A tryptophan on a loop, between a helix and a beta strand, marks the site studied here on a YCII-related domain-containing protein from Actinomycetes. The binder is a nanobody (VHH). All structures and outcomes below are computed, not measured.

Target sequence: MQYLISVIDNRTGSSTADEDAAIDAFNEQLVAGGHWVFAGGLSAPSDATVIDARGDGEPIFTDGPYLESKEHMAGFWVFEAPDLDVALKLAAAASKACNRRLEVRPFL

Starting nanobody: QVQLQESGGGLVQSGGSLRLSCAASRNDVRIIYLGWYRQAPGNQRELVASITSSGSTDYVDSVKGRFTISRDIAENTVYLQMNSLNPEDTAVYYCKGLLRFREIDDLYWGKGTQVTVSS

The two are predicted to dock like this:
């Protein structure tokens, strides 16, 4: 089963060198344990575009994120794990490594 | 495109040496972790040696003291020095890396290089 791990921050590109090293070590452990799927950092919410093409009218494109919020998804992992208990243990380790709050959401 | 490419395989006599290389196709890619794996006919791929971004290394017991993994950051290349080779080392050798490119981390396999050790 796969899980989306959203990194919560109020800035982008804000990690320190020590945090980057800890993230690298955690990612190595994900690979070694067979839990690695994919991960990445995201640009600032100001780079986002909301697209609404529902219904019969022309598509509407709106600059900015879909929610105006102090915090945003700054990056992510996708974990492969047998169940939520394992995913949460991995997410706790990820939170320590990146020094950020995380949201864990199972894929459907 | 980000790719890994092995080189340095070949035929060598027992007791001989080979040096394998694994290079990323781009210089704007960071190698976070790289492992050398090998697969003999009829077997699964097995990890042989690994090196982290911090330079920490690890080896399977059967190659300790004979194989050395190292990296050249400037050339963005990881090496496997293989000494005191014996016929049991005959296999296809693959590099597998966790690479960072433009804030995306992902796994890449090389295509493999044949190492054959004759008695």
């Amino acid at each position: 089963m796969q899980y989306l791990i959203s990194v919560i921050d109020n800035r982008t590109g804000s990690s320190t060198a020590d945090e980057d090293a800890a993230i690298d070590a955690f990612n190595e452990q994900l690979v070694a344990g067979g839990h690695w799927v994919f991960a990445g950092g995201l640009s600032a919410p100001s780079d986002a575009t909301v697209i609404d093409a529902r219904g019969d009218g022309e598509p509407i494109f709106t600059d900015g994120p879909y929610l105006e919020s102090k915090e945003h998804m700054a990056g992510f992992w996708v974990f492969e794990a047998p169940d939520l208990d394992v995913a949460l243990k991995l997410a706790a380790a990820a939170s320590k490594a990146c020094n950020r709050r995380l949201e864990v959401r199972p894929f459907l | 495109q980000v790719q890994l490419q092995e080189s340095g395989g070949g035929l060598v006599q027992s007791g001989g040496s080979l040096r394998l290389s694994c290079a990323a196709s781009r210089n704007d890619v960071r190698i976070i972790y790289l492992g050398w794996y090998r697969q003999a006919p009829g077997n699964q791929r097995e990890l042989v040696a690994s090196i982290t971004s911090s330079g920490s290394t690890d080896y399977v017991d059967s190659v300790k003291g004979r194989f050395t993994i190292s990296r050249d950051i400037a050339e963005n290349t990881v090496y496997l020095q293989m000494n005191s080779l014996n016929p049991e080392d005959t296999a296809v050798y693959y590099c597998k890396g966790l690479l960072r490119f433009r804030e995306i981390d992902d796994l890449y396999w090389g295509k493999g290089t044949q190492v054959t050790v004759s008695s």

Numbering runs sequentially along each chain, not by an antibody scheme. In the starting model, the nanobody's CDR1 and CDR2 loops meet Asp24 and Glu28 on the target helix. CDR3 covers the target's Trp36 and runs alongside the strand, forming backbone hydrogen bonds with Ala39 and Gly41. Every mutation is in the nanobody.

## Tryptophan at 106

What does p.Asp106Trp do in CDR3? Predicted binding is far weaker than for the starting design. Asp106 only grazes the target's Trp36, Val37 and Phe38, and the mutant cannot be placed reliably. A bulky indole may not fit here, though such light contacts explain little.

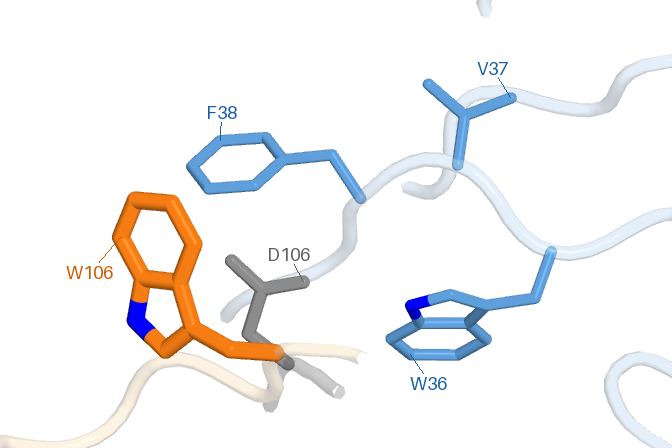
The p.Asp106Trp site, with the old side chain in gray, the new one in orange, and target Trp36, Val37 and Phe38 in blue. Here and below, any dashes link polar atoms that lie close in one sampled model; the text follows the consensus of the predictions, so the two can differ.

## Acids at 53 and 100

How does p.Ser53Asp in CDR2 fare with p.Arg100Glu in CDR3? The pair comes out far behind in the prediction. Ser53 brushes the target's Asp24 and Glu28, while Arg100 forms a salt bridge with Asp24. The mutant has no dependable pose. Either new carboxylate could be repelled by this acidic helix.

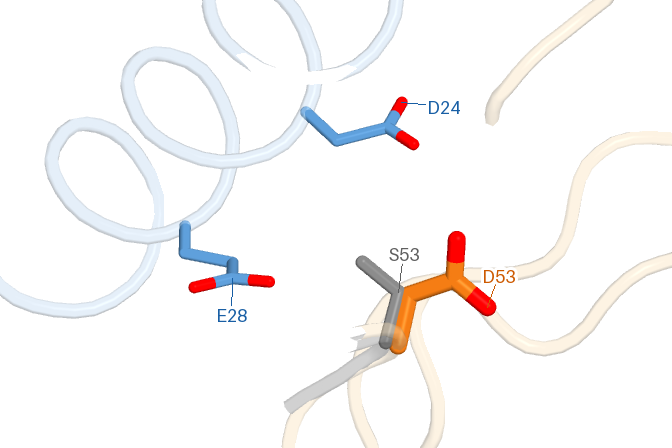
The p.Ser53Asp mutation beside target Asp24 and Glu28.

## Leucine at 33, glycine at 53

What about p.Tyr33Leu in CDR1 with p.Ser53Gly? This mutant is a poorer predicted binder. Tyr33 rests against the target's Glu28, with Ser53 nearby, and the replacements' positions are uncertain. Losing the flat ring or loosening CDR2 could be responsible.

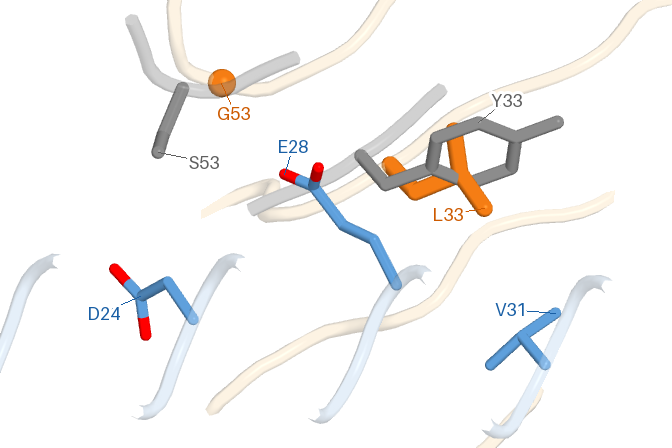
The p.Tyr33Leu and p.Ser53Gly mutations with target Asp24, Glu28 and Val31.

## Glycine at 98

Does p.Leu98Gly help or hurt? It is expected to hurt greatly. Leu98 in CDR3 nestles against the target's Asn27, Val31 and Trp36, where helix meets loop. Glycine has no side chain to fill that space, which may be why no convincing complex emerges.

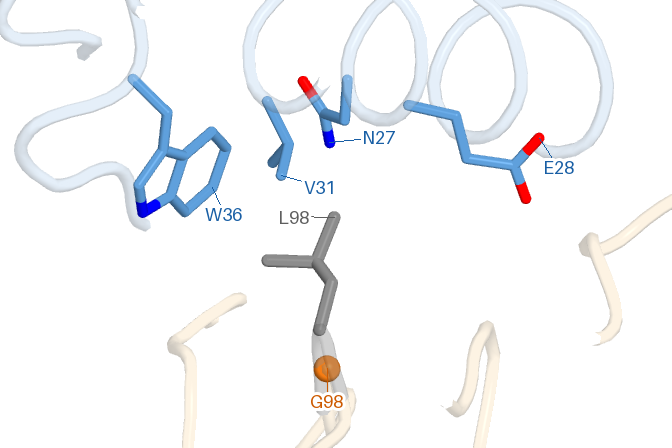
The p.Leu98Gly mutation among target Asn27, Glu28, Val31 and Trp36.

## Serine at 98

And p.Leu98Ser, at the same position? It is computed to be strongly unfavorable, again without a trustworthy pose. A short, polar side chain probably cannot replace leucine's hydrocarbon against the target's Val31 and Trp36.

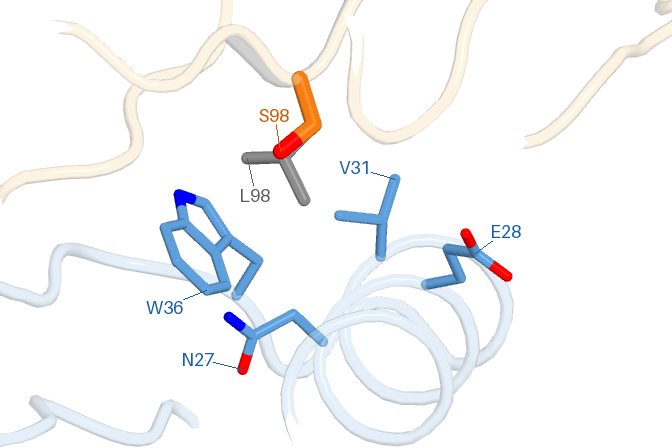
The p.Leu98Ser mutant laid onto the earlier design's pose, with target Asn27, Glu28, Val31 and Trp36.

## Leucine at 32

What happens with p.Ile32Leu in CDR1? Predicted binding is much weaker. Ile32 lies against the target's Asp24, whereas the mutant's placement is unresolved. The two side chains are isomers, so shape is the likely issue: isoleucine branches next to the backbone, leucine a carbon farther out.

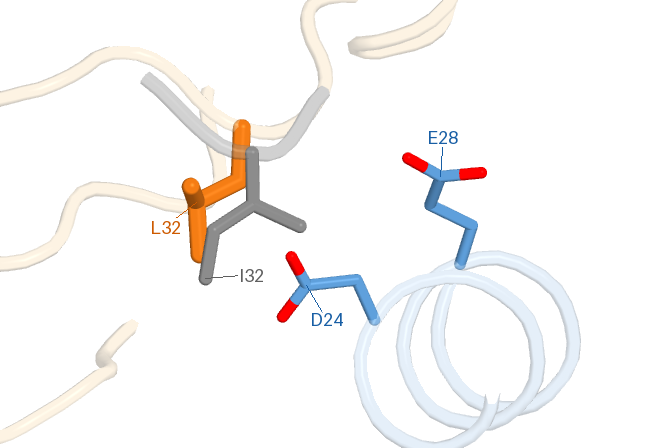
The p.Ile32Leu mutation near target Asp24 and Glu28.

## Glycine at 105

How does CDR3 respond to p.Asp105Gly? The mutant is a far poorer predicted binder. Asp105 hydrogen-bonds to the target's Asn27, leans on Trp36 and pairs its backbone with Ala39. With glycine, no reliable arrangement is found. It may both uncover Trp36 and leave the pairing segment too flexible.

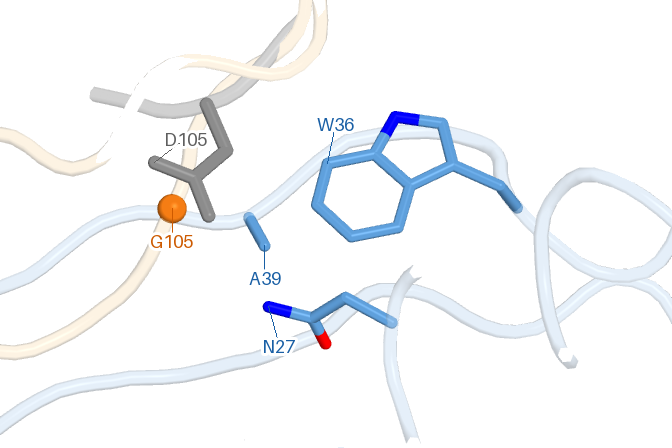
The p.Asp105Gly mutation with target Asn27, Trp36 and Ala39.

## Serine at 104

What follows from p.Ile104Ser next door? It is expected to hurt badly. Ile104 presses on Phe38 of the target strand, and the mutant finds no clear binding position. Serine presumably offers that aromatic ring too little nonpolar surface.

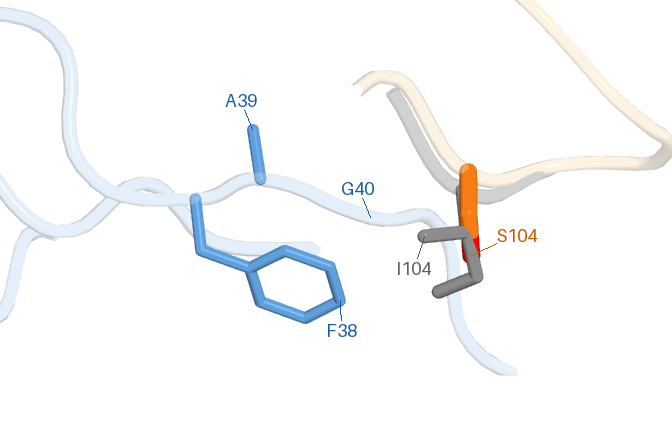
The p.Ile104Ser mutation beside target Phe38, Ala39 and Gly40.

## Phenylalanine at 33

What does removing a hydroxyl through p.Tyr33Phe do? Predicted binding is stronger, and this mutant replaces the start as the best design so far. The ring stays against the target's Glu28 and now also meets Val31, while the binder's Leu98 loses contact with Asn27 and Val31. A wholly nonpolar ring plausibly suits the valine better.

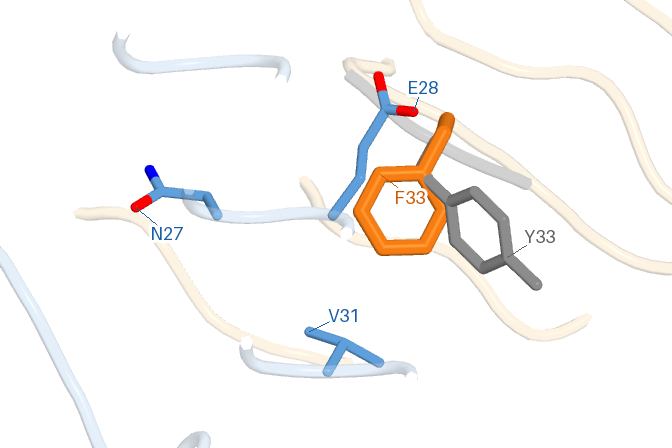
The p.Tyr33Phe mutation with target Asn27, Glu28 and Val31.

## Arginine at 33, isoleucine at 107

Where do p.Phe33Arg and p.Leu107Ile take that design? They come out far behind in the prediction, with no settled pose. Phe33 contacts the target's Glu28 and Val31, and Leu107 in CDR3 contacts Val31 and Trp36. Either a charge or altered branching could disturb this hydrophobic patch.

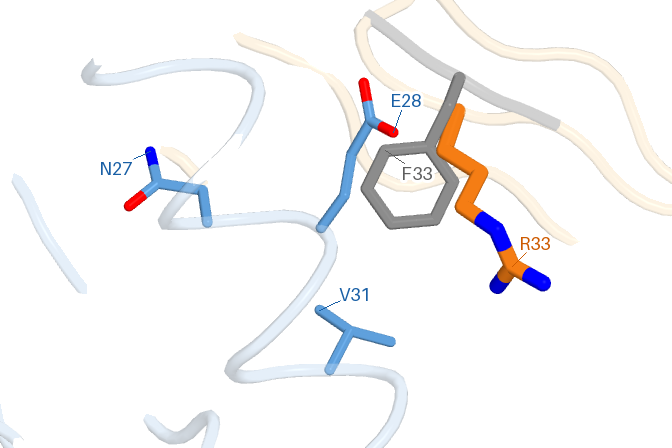
The p.Phe33Arg mutation, with the mutant laid onto the earlier design's pose, near target Asn27, Glu28 and Val31.

## Asparagine at 105, methionine at 107

What comes of p.Asp105Asn with p.Leu107Met? The combination is computed to be highly unfavorable. Asn105 keeps the contact with the target's Trp36 and the backbone bond to Ala39, but loses the hydrogen bond to Asn27. Met107 meets Val31 and Trp36 as leucine does. Elsewhere, the binder's Arg100 loses its salt bridge to Asp24. These polar losses may contribute, but neither mutation can be blamed alone.

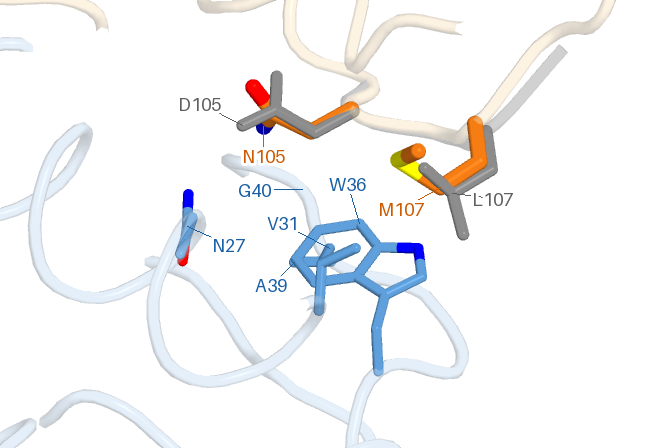
The p.Asp105Asn and p.Leu107Met mutations with target Asn27, Val31, Trp36, Ala39 and Gly40.

## Asparagine at 100

How does p.Arg100Asn fare by itself? It gives a much poorer predicted binder than the best design so far. Arginine pairs with the target's Asp24, while the mutant cannot be positioned with confidence. A short, neutral amide probably gives up attraction to the acidic helix.

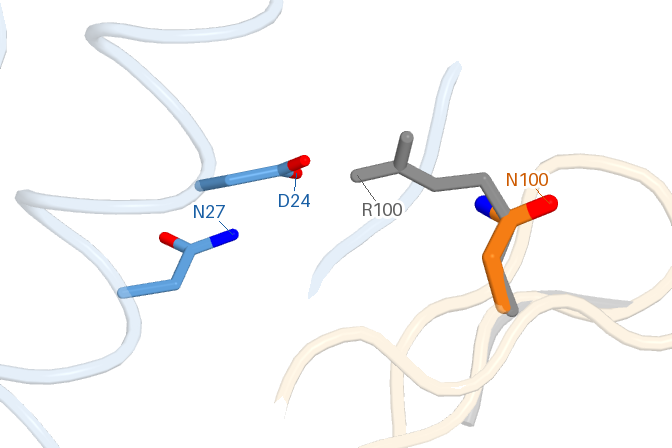
The p.Arg100Asn mutation near target Asp24 and Asn27.

## Histidine at 100, tryptophan at 104

What if p.Arg100His accompanies p.Ile104Trp? Predicted binding is far weaker. His100 makes no lasting contact in place of the salt bridge. Trp104 reaches beyond the target's Phe38 to Ala39, Gly40 and Phe76, and the binder's Leu98 regains Asn27. However, the binder's Asp105 now sits close to the target's Asp24, and repulsion between them may outweigh the broader packing.

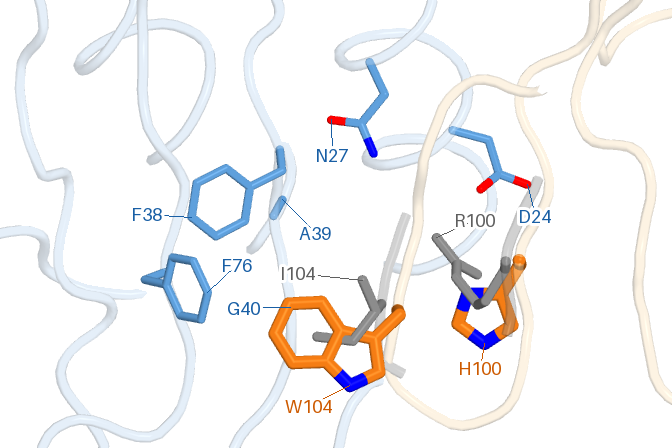
The p.Ile104Trp and p.Arg100His mutations with target Asp24, Asn27, Phe38, Ala39, Gly40 and Phe76.

## Glutamate at 106

What is the effect of p.Asp106Glu? It is expected to hurt. In the best design so far, Asp106 hydrogen-bonds to the target's Trp36, whereas glutamate lies against Phe38 instead. The charge is unchanged, so the extra methylene probably spoils the bond's geometry.

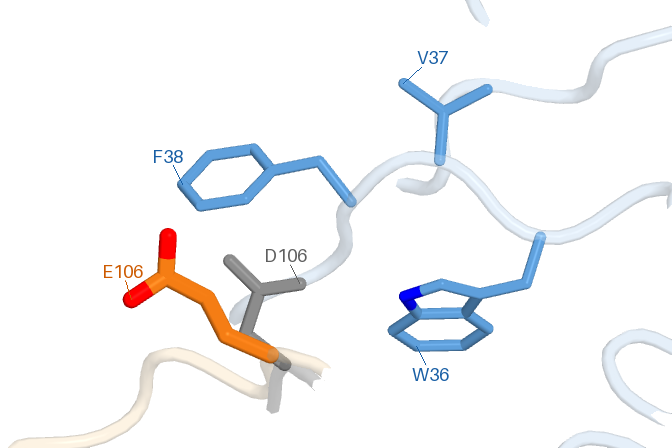
The p.Asp106Glu mutation beside target Trp36, Val37 and Phe38.

## Histidine at 104

Where does p.Ile104His land? It comes out behind in the prediction. Both side chains touch the target's Phe38, so the contacts alone do not explain this. The more polar imidazole may be a less suitable partner for that ring.

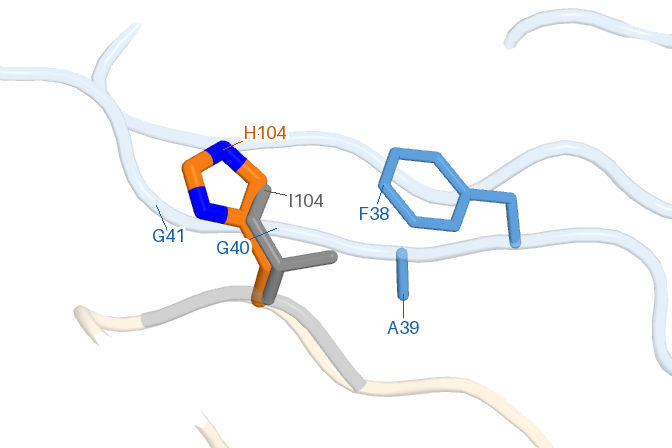
The p.Ile104His mutation along target Phe38, Ala39, Gly40 and Gly41.

## Lysine at 100, isoleucine at 105

What do p.Arg100Lys and p.Asp105Ile do together? The mutant is a better predicted binder, and both mutations join Phe33 in the best design so far. Lys100 stays positive but has no persistent target contact, so the salt bridge to Asp24 is gone. Ile105 gives up the hydrogen bond to the target's Asn27, keeps the Trp36 contact and the backbone bond to Ala39, and now also presses against Ala39. The binder's Leu98 regains Asn27.

Isoleucine is hydrophobic and favors extended backbones, which may suit this strand. Removing an acid near the target's Asp24 might also make arginine less necessary. Neither mutation is tested alone, so the credit belongs to the pair.

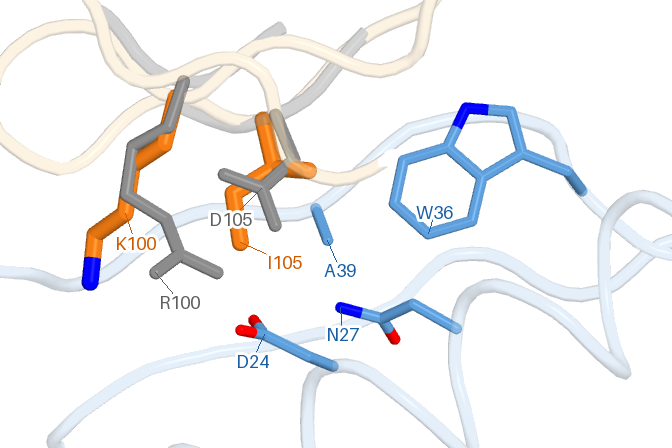
The p.Asp105Ile and p.Arg100Lys mutations with target Asp24, Asn27, Trp36 and Ala39.

## Valine at 104, glycine at 106

How do p.Ile104Val and p.Asp106Gly affect this design? They are computed to be very unfavorable. Val104 still reaches the target's Phe38. Gly106, though, only skims Trp36, losing aspartate's hydrogen bond to it and its contact with Phe38. That loss is a plausible cause, although the smaller valine may contribute.

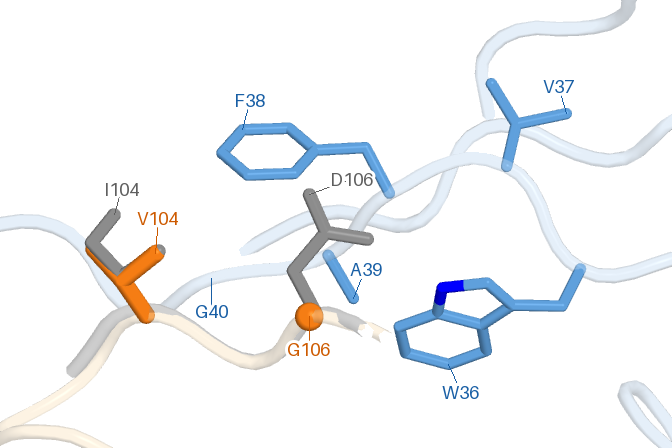
The p.Ile104Val and p.Asp106Gly mutations with target Trp36, Val37, Phe38, Ala39 and Gly40.

## Phenylalanine at 98, threonine at 107

What results from p.Leu98Phe with p.Leu107Thr? Predicted binding is much weaker. In the best design so far, both leucines cover the target's Val31 and Trp36, and Leu98 also meets Asn27. The mutant yields no credible pose. Phenylalanine may crowd the patch, or threonine may be too small and polar for it.

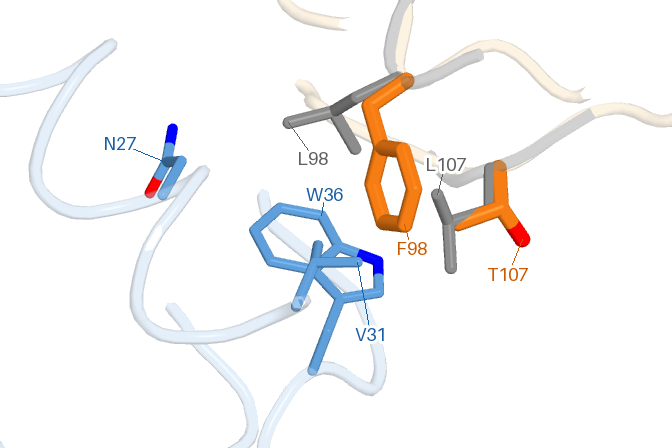
The p.Leu98Phe and p.Leu107Thr mutant laid onto the earlier design's pose, with target Asn27, Val31 and Trp36.

## The design and its interface

The best design overall carries p.Tyr33Phe, p.Arg100Lys and p.Asp105Ile. It is a far better predicted binder than the start, and its interface is modelled with moderate confidence.

Final nanobody: QVQLQESGGGLVQSGGSLRLSCAASRNDVRIIFLGWYRQAPGNQRELVASITSSGSTDYVDSVKGRFTISRDIAENTVYLQMNSLNPEDTAVYYCKGLLKFREIIDLYWGKGTQVTVSS

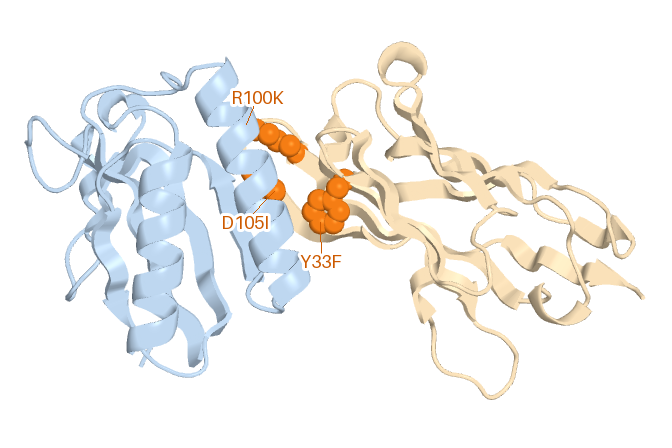
The whole final complex, with the target in pale blue, the binder in pale orange, and side chains that differ from the start as orange spheres.

The predictions favor hydrophobic cover over the target's Val31, Trp36, Phe38 and Ala39, supplied by the binder's Phe33, Leu98, Ile104, Ile105 and Leu107. They also favor a CDR3 that pairs with the target strand, through backbone bonds from Glu103 to Gly41 and from Ile105 to Ala39, with a short aspartate at 106 hydrogen-bonding to Trp36.

Along the acidic helix, the favored binder sets Arg30 in a salt bridge with the target's Asp24, rests beta-branched Ile32 against that same residue, and hydrogen-bonds Ser53 to Glu28. Position 100 does best with a positive side chain, even where no steady salt bridge forms.

The predictions argue against adding acids opposite that helix, putting glycine or serine at the CDR3 packing positions, and enlarging residue 106. Even swaps between similar side chains call for care, because this surface appears to select for shape as well as chemistry.